# Editing a nanobody against a *Holdemania* glucosaminidase domain protein

The target is a glucosaminidase domain-containing protein from *Holdemania massiliensis*, and the sequence used here may cover just one domain. The binder is a 117-residue nanobody. Every structure and binding effect below is computed, not measured.

Target sequence: MTVVELYQPDEPAYTSDMDVSWHEWQPIGKAAGVVPVALLDLAEEYNINPVYAAAVFVLETDWGSSSAWLNNHNPAGIRCGDRYCKYGTATDGLRRMMEIMADYYTNGLTTVAQQRSLWSETEDTEQIVQLMIQLAEGK

Starting nanobody: QVQLQESGGGLVQAGGSLRLSCAASGSIFSIYAMGWYRQAPGKQRELVAVIISGRIRYADSVKGRFTISRDNAKNTVYLQMDSLRPEDTAVYYCNAYDRYYNFRFYWGQGTQVTVSS

The site centres on the target's helical residues Ile100, Tyr104, Asn107, Ser117, Leu118 and Trp119, next to an acidic loop running from Ser120 to Glu123. The nanobody meets it with all three CDR loops and some framework. Numbering is sequential along each chain, with no antibody scheme. Residues belong to the nanobody unless marked as the target's.

Each design edits the running best, initially the starting nanobody, and is compared with it. Edits come in pairs, so explanations are inferences and rarely single out one edit.

## 1. Tyr32 to Ile, Tyr101 to Asp

This design is predicted to diminish binding, and is dropped. In CDR1, Tyr32 rests against target Leu118 and Glu121 and hydrogen-bonds to the backbone of target Ser120. Ile offers neither a ring nor a polar group. Tyr101 in CDR3 has no stable contact to lose. The variant cannot be placed reliably, so its new contacts are unknown.

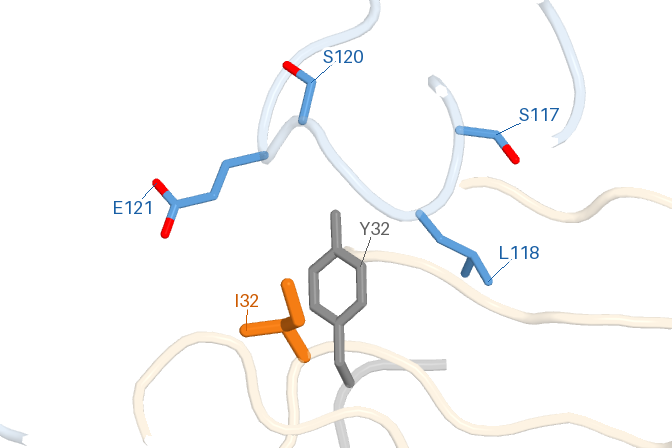
Tyr32 (old side chain, gray) to Ile (new, orange), with target Ser117, Leu118, Ser120 and Glu121 in blue. Only one of the repeated predictions is pictured each time, with dashes for its possible hydrogen bonds; the text follows the consensus of the predictions, so the two can differ.

## 2. Arg57 to Phe, Phe105 to Leu

The pair is predicted to diminish binding and is set aside. Arg57 in CDR2 touches only target Ala113, whereas Phe105 in CDR3 sits among target Tyr104, Asn107, Leu109 and Leu118. No reliable binding geometry emerges. Leu stays hydrophobic but may cover this patch less well than a flat ring.

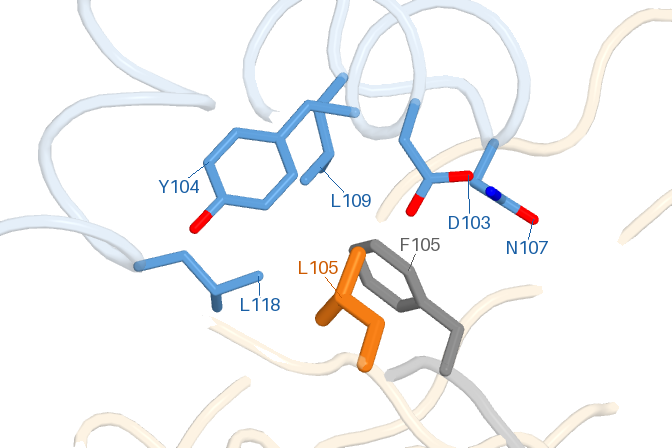
Phe105 to Leu, with target Tyr104, Asn107, Leu109 and Leu118.

## 3. Arg55 to Asn, Phe105 to Lys

Binding is predicted to diminish, so the running best stands. Arg55 in CDR2 hydrogen-bonds to the backbone of target Ser117, Ser120 and Glu121 and forms a salt bridge with target Glu123. Asn is shorter and neutral, while Lys105 brings charge to a largely hydrophobic patch. Either could explain why the placement becomes uncertain.

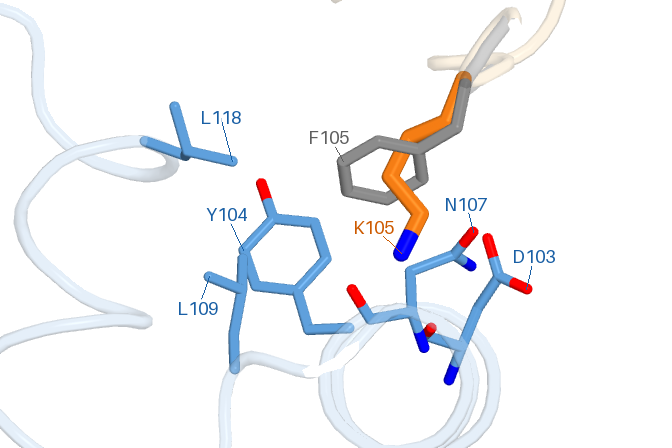
Phe105 to Lys, laid onto the earlier design's pose, with target Tyr104, Leu109 and Leu118.

## 4. Tyr32 to Leu, Phe105 to Val

These edits are predicted to diminish binding and are not kept. Both remove a ring that leans on target Leu118. The new contacts are unresolved, but hydrophobicity alone seems a poor substitute for the two aromatics.

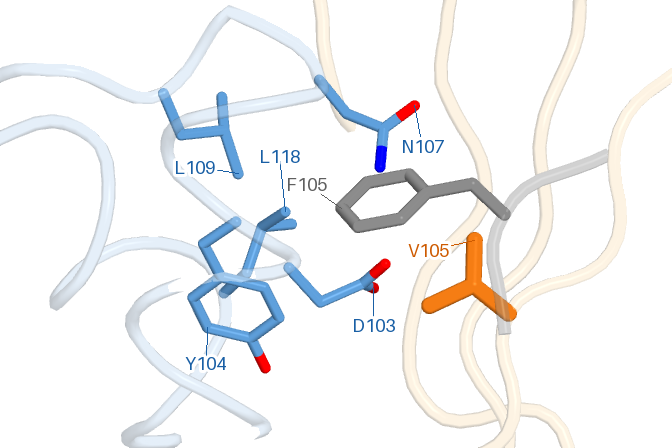
Phe105 to Val, with target Tyr104, Asn107, Leu109 and Leu118.

## 5. Arg57 to Asn, Arg104 to Lys

This design is predicted to boost binding and becomes the running best. Asn57 trades the contact with target Ala113 for one with target Ser117, where a compact polar side chain may fit more comfortably. Position 104 in CDR3 has no lasting contact as Arg or Lys, so the contacts reveal nothing about its contribution.

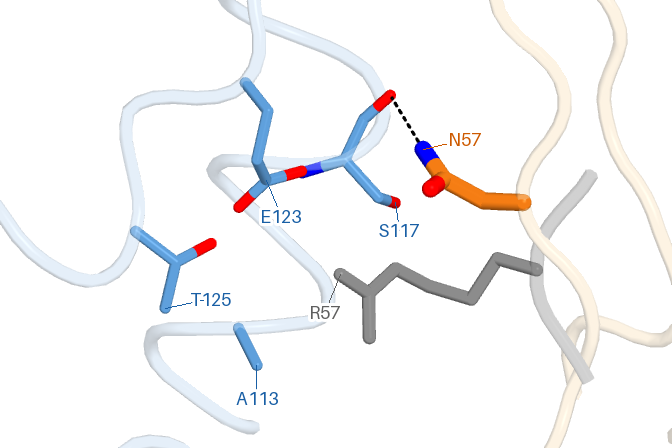
Arg57 to Asn, with target Ala113, Ser117 and Glu123.

## 6. Arg55 to Lys, Tyr97 to Val

The pair is predicted to diminish binding sharply and is discarded. Lys keeps the charge of Arg55 but lacks the broad guanidinium group that can bond to several backbone oxygens at once. Tyr97 in CDR3 hydrogen-bonds to target Tyr104 and lies against it and target Leu118. Val cannot make that bond. The model finds no dependable placement.

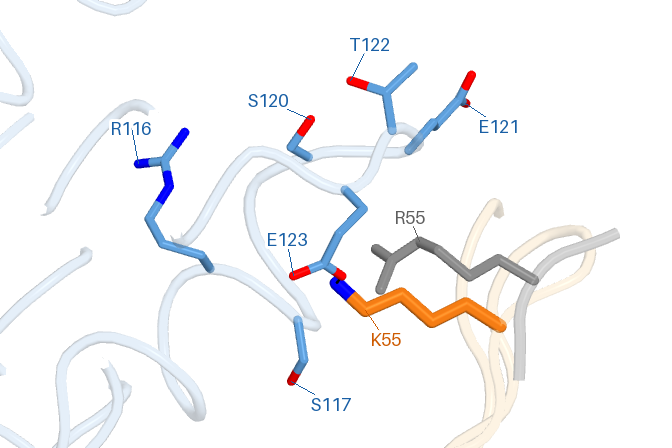
Arg55 to Lys, with target Ser117, Ser120, Glu121 and Glu123.

## 7. Tyr97 to Asp, Phe105 to Lys

Binding is predicted to diminish greatly, and both edits are dropped. The two original rings each touch target Tyr104 and Leu118. Asp can accept a hydrogen bond but may be too short to reach target Tyr104, and Lys again replaces a hydrophobic ring with a charge. How this variant would sit is unclear.

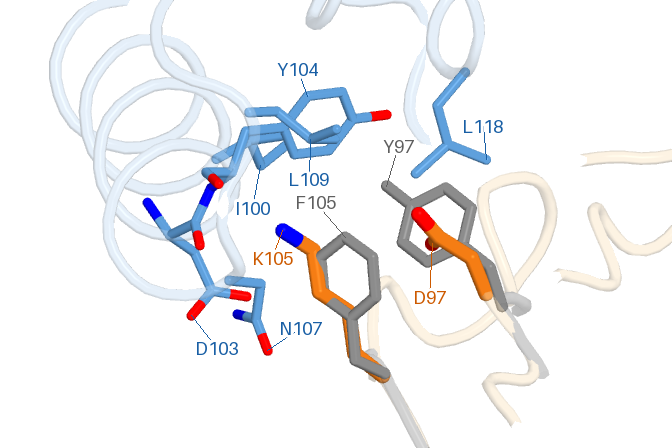
Tyr97 to Asp and Phe105 to Lys, laid onto the earlier design's pose, with target Tyr104, Asn107 and Leu118.

## 8. Ile52 to Thr, Arg99 to Gly

This combination is predicted to diminish binding and goes no further. Ile52 in CDR2 lies against target Leu118 and Glu121, and Arg99 in CDR3 hydrogen-bonds to the backbone of target Trp119. Thr makes the first position more polar, and Gly removes the second side chain altogether. The resulting complex is too uncertain to read.

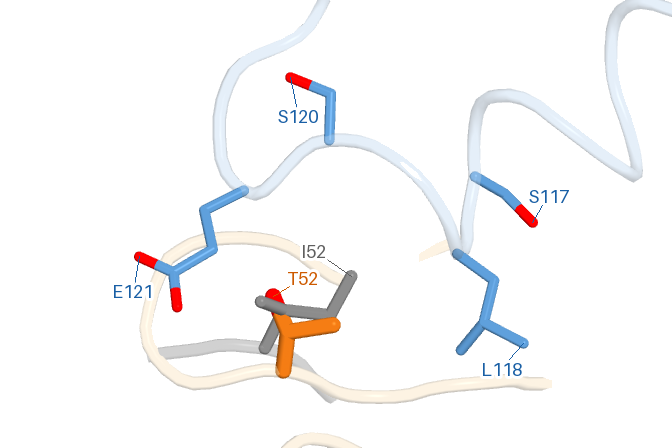
Ile52 to Thr, with target Ser117, Leu118 and Glu121.

## 9. Arg99 to Asp, Tyr100 to Ser

These edits are predicted to diminish binding substantially, leaving the running best unchanged. Asp cannot donate the hydrogen bond to target Trp119, and it brings negative charge toward an acidic loop. Tyr100 in CDR3 only grazes target Arg79, so position 99 is the likelier cause, though no reliable structure supports this.

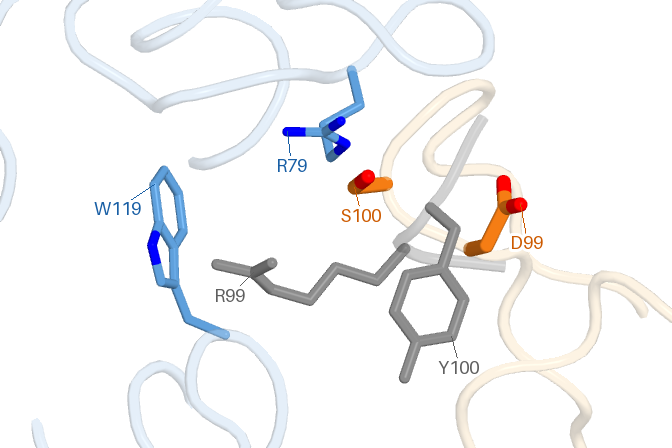
Arg99 to Asp and Tyr100 to Ser, with target Arg79 and Trp119.

## 10. Tyr32 to Ile, Tyr97 to Phe

The design is predicted to diminish binding and is not adopted. Each edit removes a hydroxyl. In the running best, Tyr32 bonds to the backbone of target Ser120 and Glu121, and Tyr97 to target Tyr104. The new contacts are undetermined, and because Ile32 also appears in design 1, the cost of Phe97 itself stays open.

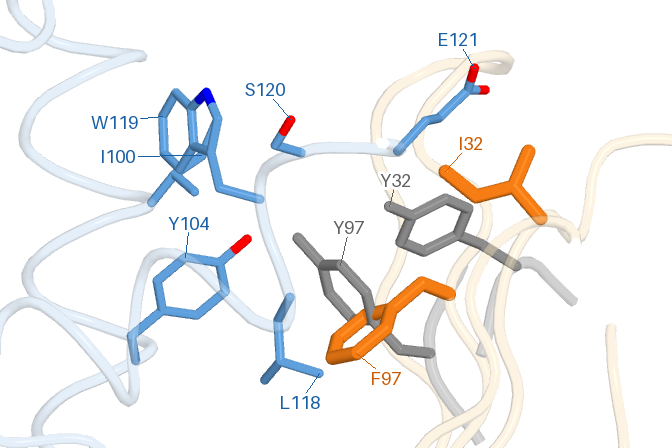
Tyr32 to Ile and Tyr97 to Phe, with target Tyr104, Leu118, Ser120 and Glu121.

## 11. Tyr32 to Arg, Tyr100 to Phe

Binding is predicted to diminish, and the pair is set aside. Arg might seem suited to nearby target Glu121, but its flexible chain may not reproduce the fit of Tyr32 against target Leu118 and the loop backbone. Phe100 is a mild change at a marginal contact. The model settles on no clear arrangement.

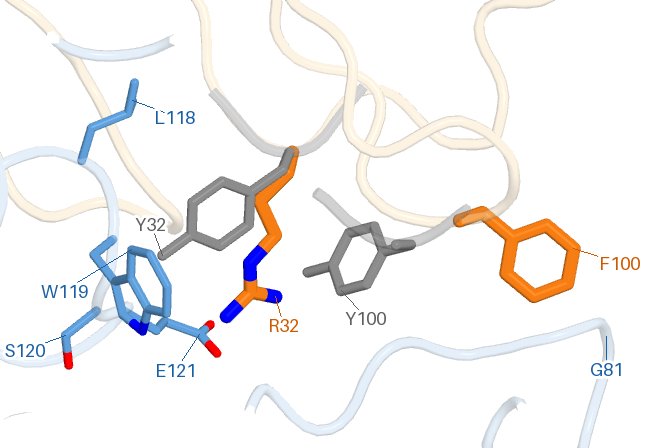
Tyr32 to Arg and Tyr100 to Phe, laid onto the earlier design's pose, with target Gly81, Leu118 and Glu121.

## 12. Arg99 to Val, Phe105 to Leu

This pair is predicted to diminish binding heavily and is dropped. Val has no side-chain donor for the backbone of target Trp119, and Leu gives up the ring beside target Tyr104, Asn107 and Leu118. Both losses may contribute, but the binder's position is unresolved.

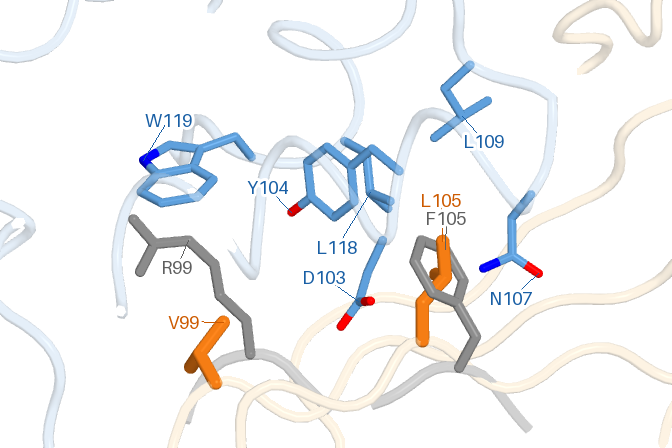
Arg99 to Val and Phe105 to Leu, with target Tyr104, Leu118 and Trp119.

## 13. Ser53 to Arg, Phe105 to Asn

The edits are predicted to diminish binding by a wide margin and are discarded. Ser53 in CDR2 hydrogen-bonds to target Glu121. Arg has a complementary charge but may be too bulky here, while Asn105 offers little hydrophobic surface. No trustworthy placement separates these possibilities.

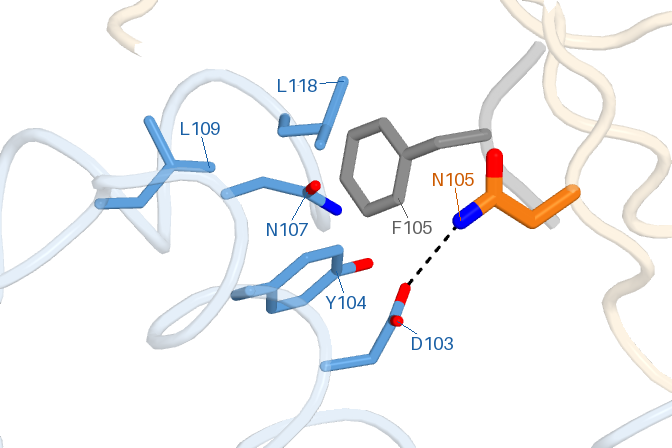
Phe105 to Asn, with target Tyr104, Asn107 and Leu118.

## 14. Ile52 to Val, Arg99 to Lys

This design is predicted to boost binding and takes over as the running best. Val52 still touches target Leu118 and Glu121, and Lys99 keeps the backbone bond to target Trp119. Tyr32 gains a bond to that same backbone, perhaps because the slimmer side chains let it settle closer. Unlike design 8, this pair preserves both a nonpolar residue at 52 and a long, positive donor at 99.

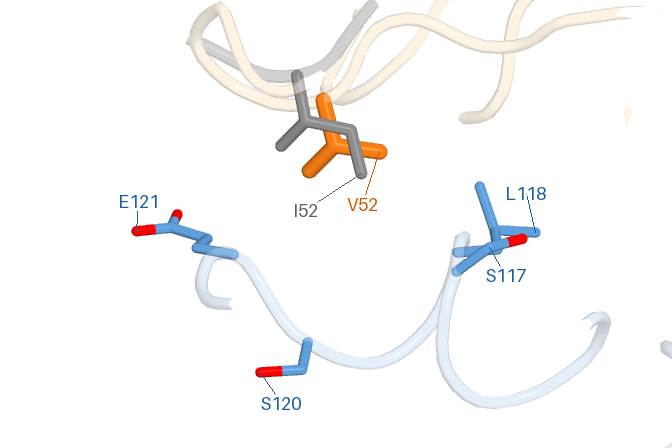
Ile52 to Val, with target Ser117, Leu118 and Glu121.

## 15. Arg55 to Pro, Asn57 to Asp

Binding is predicted to diminish steeply, so neither edit stays. Pro cannot supply the backbone bonds of Arg55 or its salt bridge to target Glu123, and it constrains CDR2. Asp57 adds negative charge where Asn meets target Ser117, near the acidic loop. The variant has no convincing docked position.

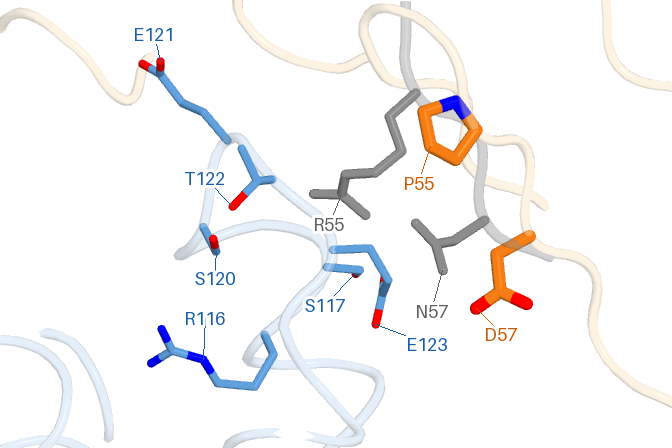
Arg55 to Pro and Asn57 to Asp, with target Ser117, Ser120, Glu121 and Glu123.

## 16. Ser53 to Gly, Phe105 to Gln

The pair is predicted to diminish binding strongly and is not kept. Gly53 loses a light touch on target Glu121. Gln105 hydrogen-bonds to target Asp103 and Asn107 but gives up the ring's contacts with target Tyr104 and Leu118.

Elsewhere, Tyr32 loses its backbone bonds to target Trp119 and Glu121, and framework Tyr37 leaves target Leu109. Polar contacts also appear, including a salt bridge from Lys99 to target Glu121, but they apparently cannot make up for the losses.

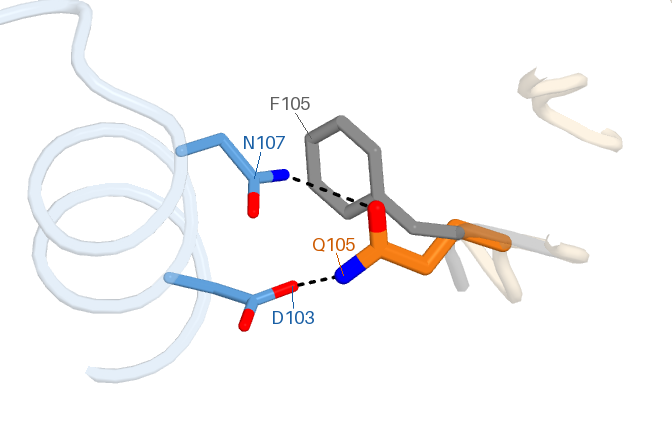
Phe105 to Gln, with the old binder laid onto the new pose beside target Asp103 and Asn107.

## 17. Tyr32 to His, Ser53 to Thr

These edits are predicted to diminish binding, and the running best holds. Tyr32 bonds to the backbone of target Leu118, Trp119 and Glu121. His keeps only the first of these bonds, probably because it is shorter, and its ring touches target Glu121 but no longer target Leu118. Thr53 brushes target Glu121 much as Ser does, while Val52 loses contact with it.

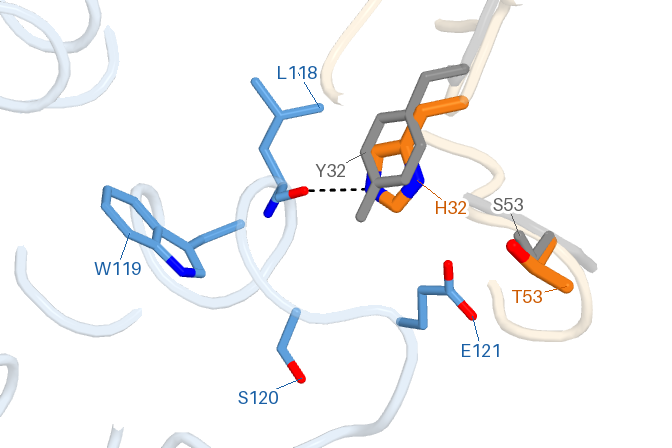
Tyr32 to His and Ser53 to Thr, with target Leu118, Trp119 and Glu121.

## 18. Tyr97 to Glu, Phe103 to Trp

This design is predicted to boost binding and becomes the running best. Glu97 loses contact with target Leu118 but still touches and hydrogen-bonds to target Tyr104, suggesting that reach and a polar tip can stand in for the ring. In CDR3, Trp103 keeps the contacts of Phe with target Ile78 and Ile100. It adds contact with target Trp119, plausibly through its larger ring, and its backbone bonds to target Arg96.

Val50 now meets target Leu118, while Tyr32 and Ser53 gain bonds to target Ser120 and Glu121, respectively. Some contacts lapse, including that of Phe105 with target Asn107.

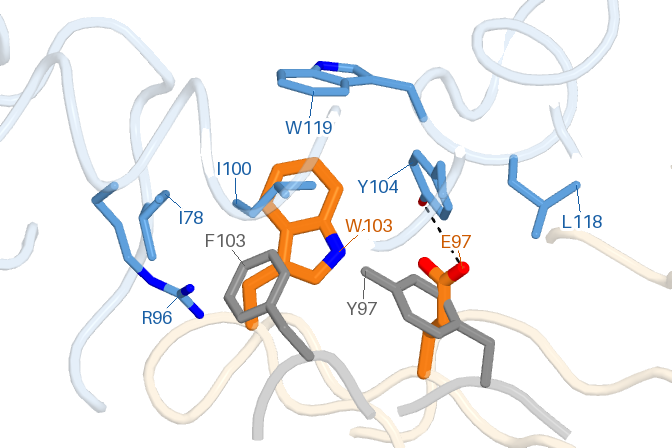
Tyr97 to Glu and Phe103 to Trp, with target Ile78, Arg96, Ile100, Tyr104 and Trp119.

## The final design

Design 18 is the best overall, carrying Val52, Asn57, Glu97, Lys99, Trp103 and Lys104. It is predicted to boost binding greatly over the start, with moderate confidence in the modelled interface.

Final nanobody: QVQLQESGGGLVQAGGSLRLSCAASGSIFSIYAMGWYRQAPGKQRELVAVIVSGRINYADSVKGRFTISRDNAKNTVYLQMDSLRPEDTAVYYCNAEDKYYNWKFYWGQGTQVTVSS

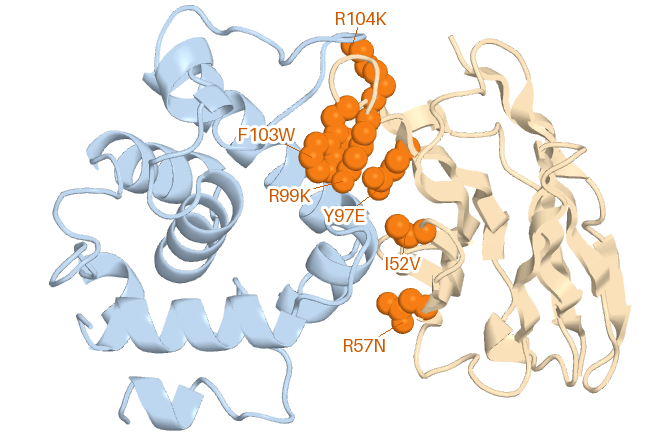
The final complex, with the target pale blue, the binder pale orange and side chains that differ from the start as orange spheres.

## What this target wants

The predictions favor long hydrogen-bond donors facing the target's backbone from Ser117 to Glu121. Tyr32, Arg55 and Lys99 fill this role, and Arg55 also pairs with target Glu123. Small polar residues, Ser53 and Asn57, suit the adjoining contacts with target Glu121 and Ser117.

They also favor aromatic cover for the hydrophobic surface: Phe105 against target Ile100 and Tyr104, and Trp103 against target Ile78, Ile100 and Trp119. Position 52 suits a compact nonpolar residue beside target Leu118, and position 97 a polar group that reaches target Tyr104.

They argue against replacing Tyr32, Arg55 or Phe105, removing the long positive side chain at 99, or putting acidic residues at 57 or 99. Each of these patterns rests on paired edits, so no single substitution is tested alone.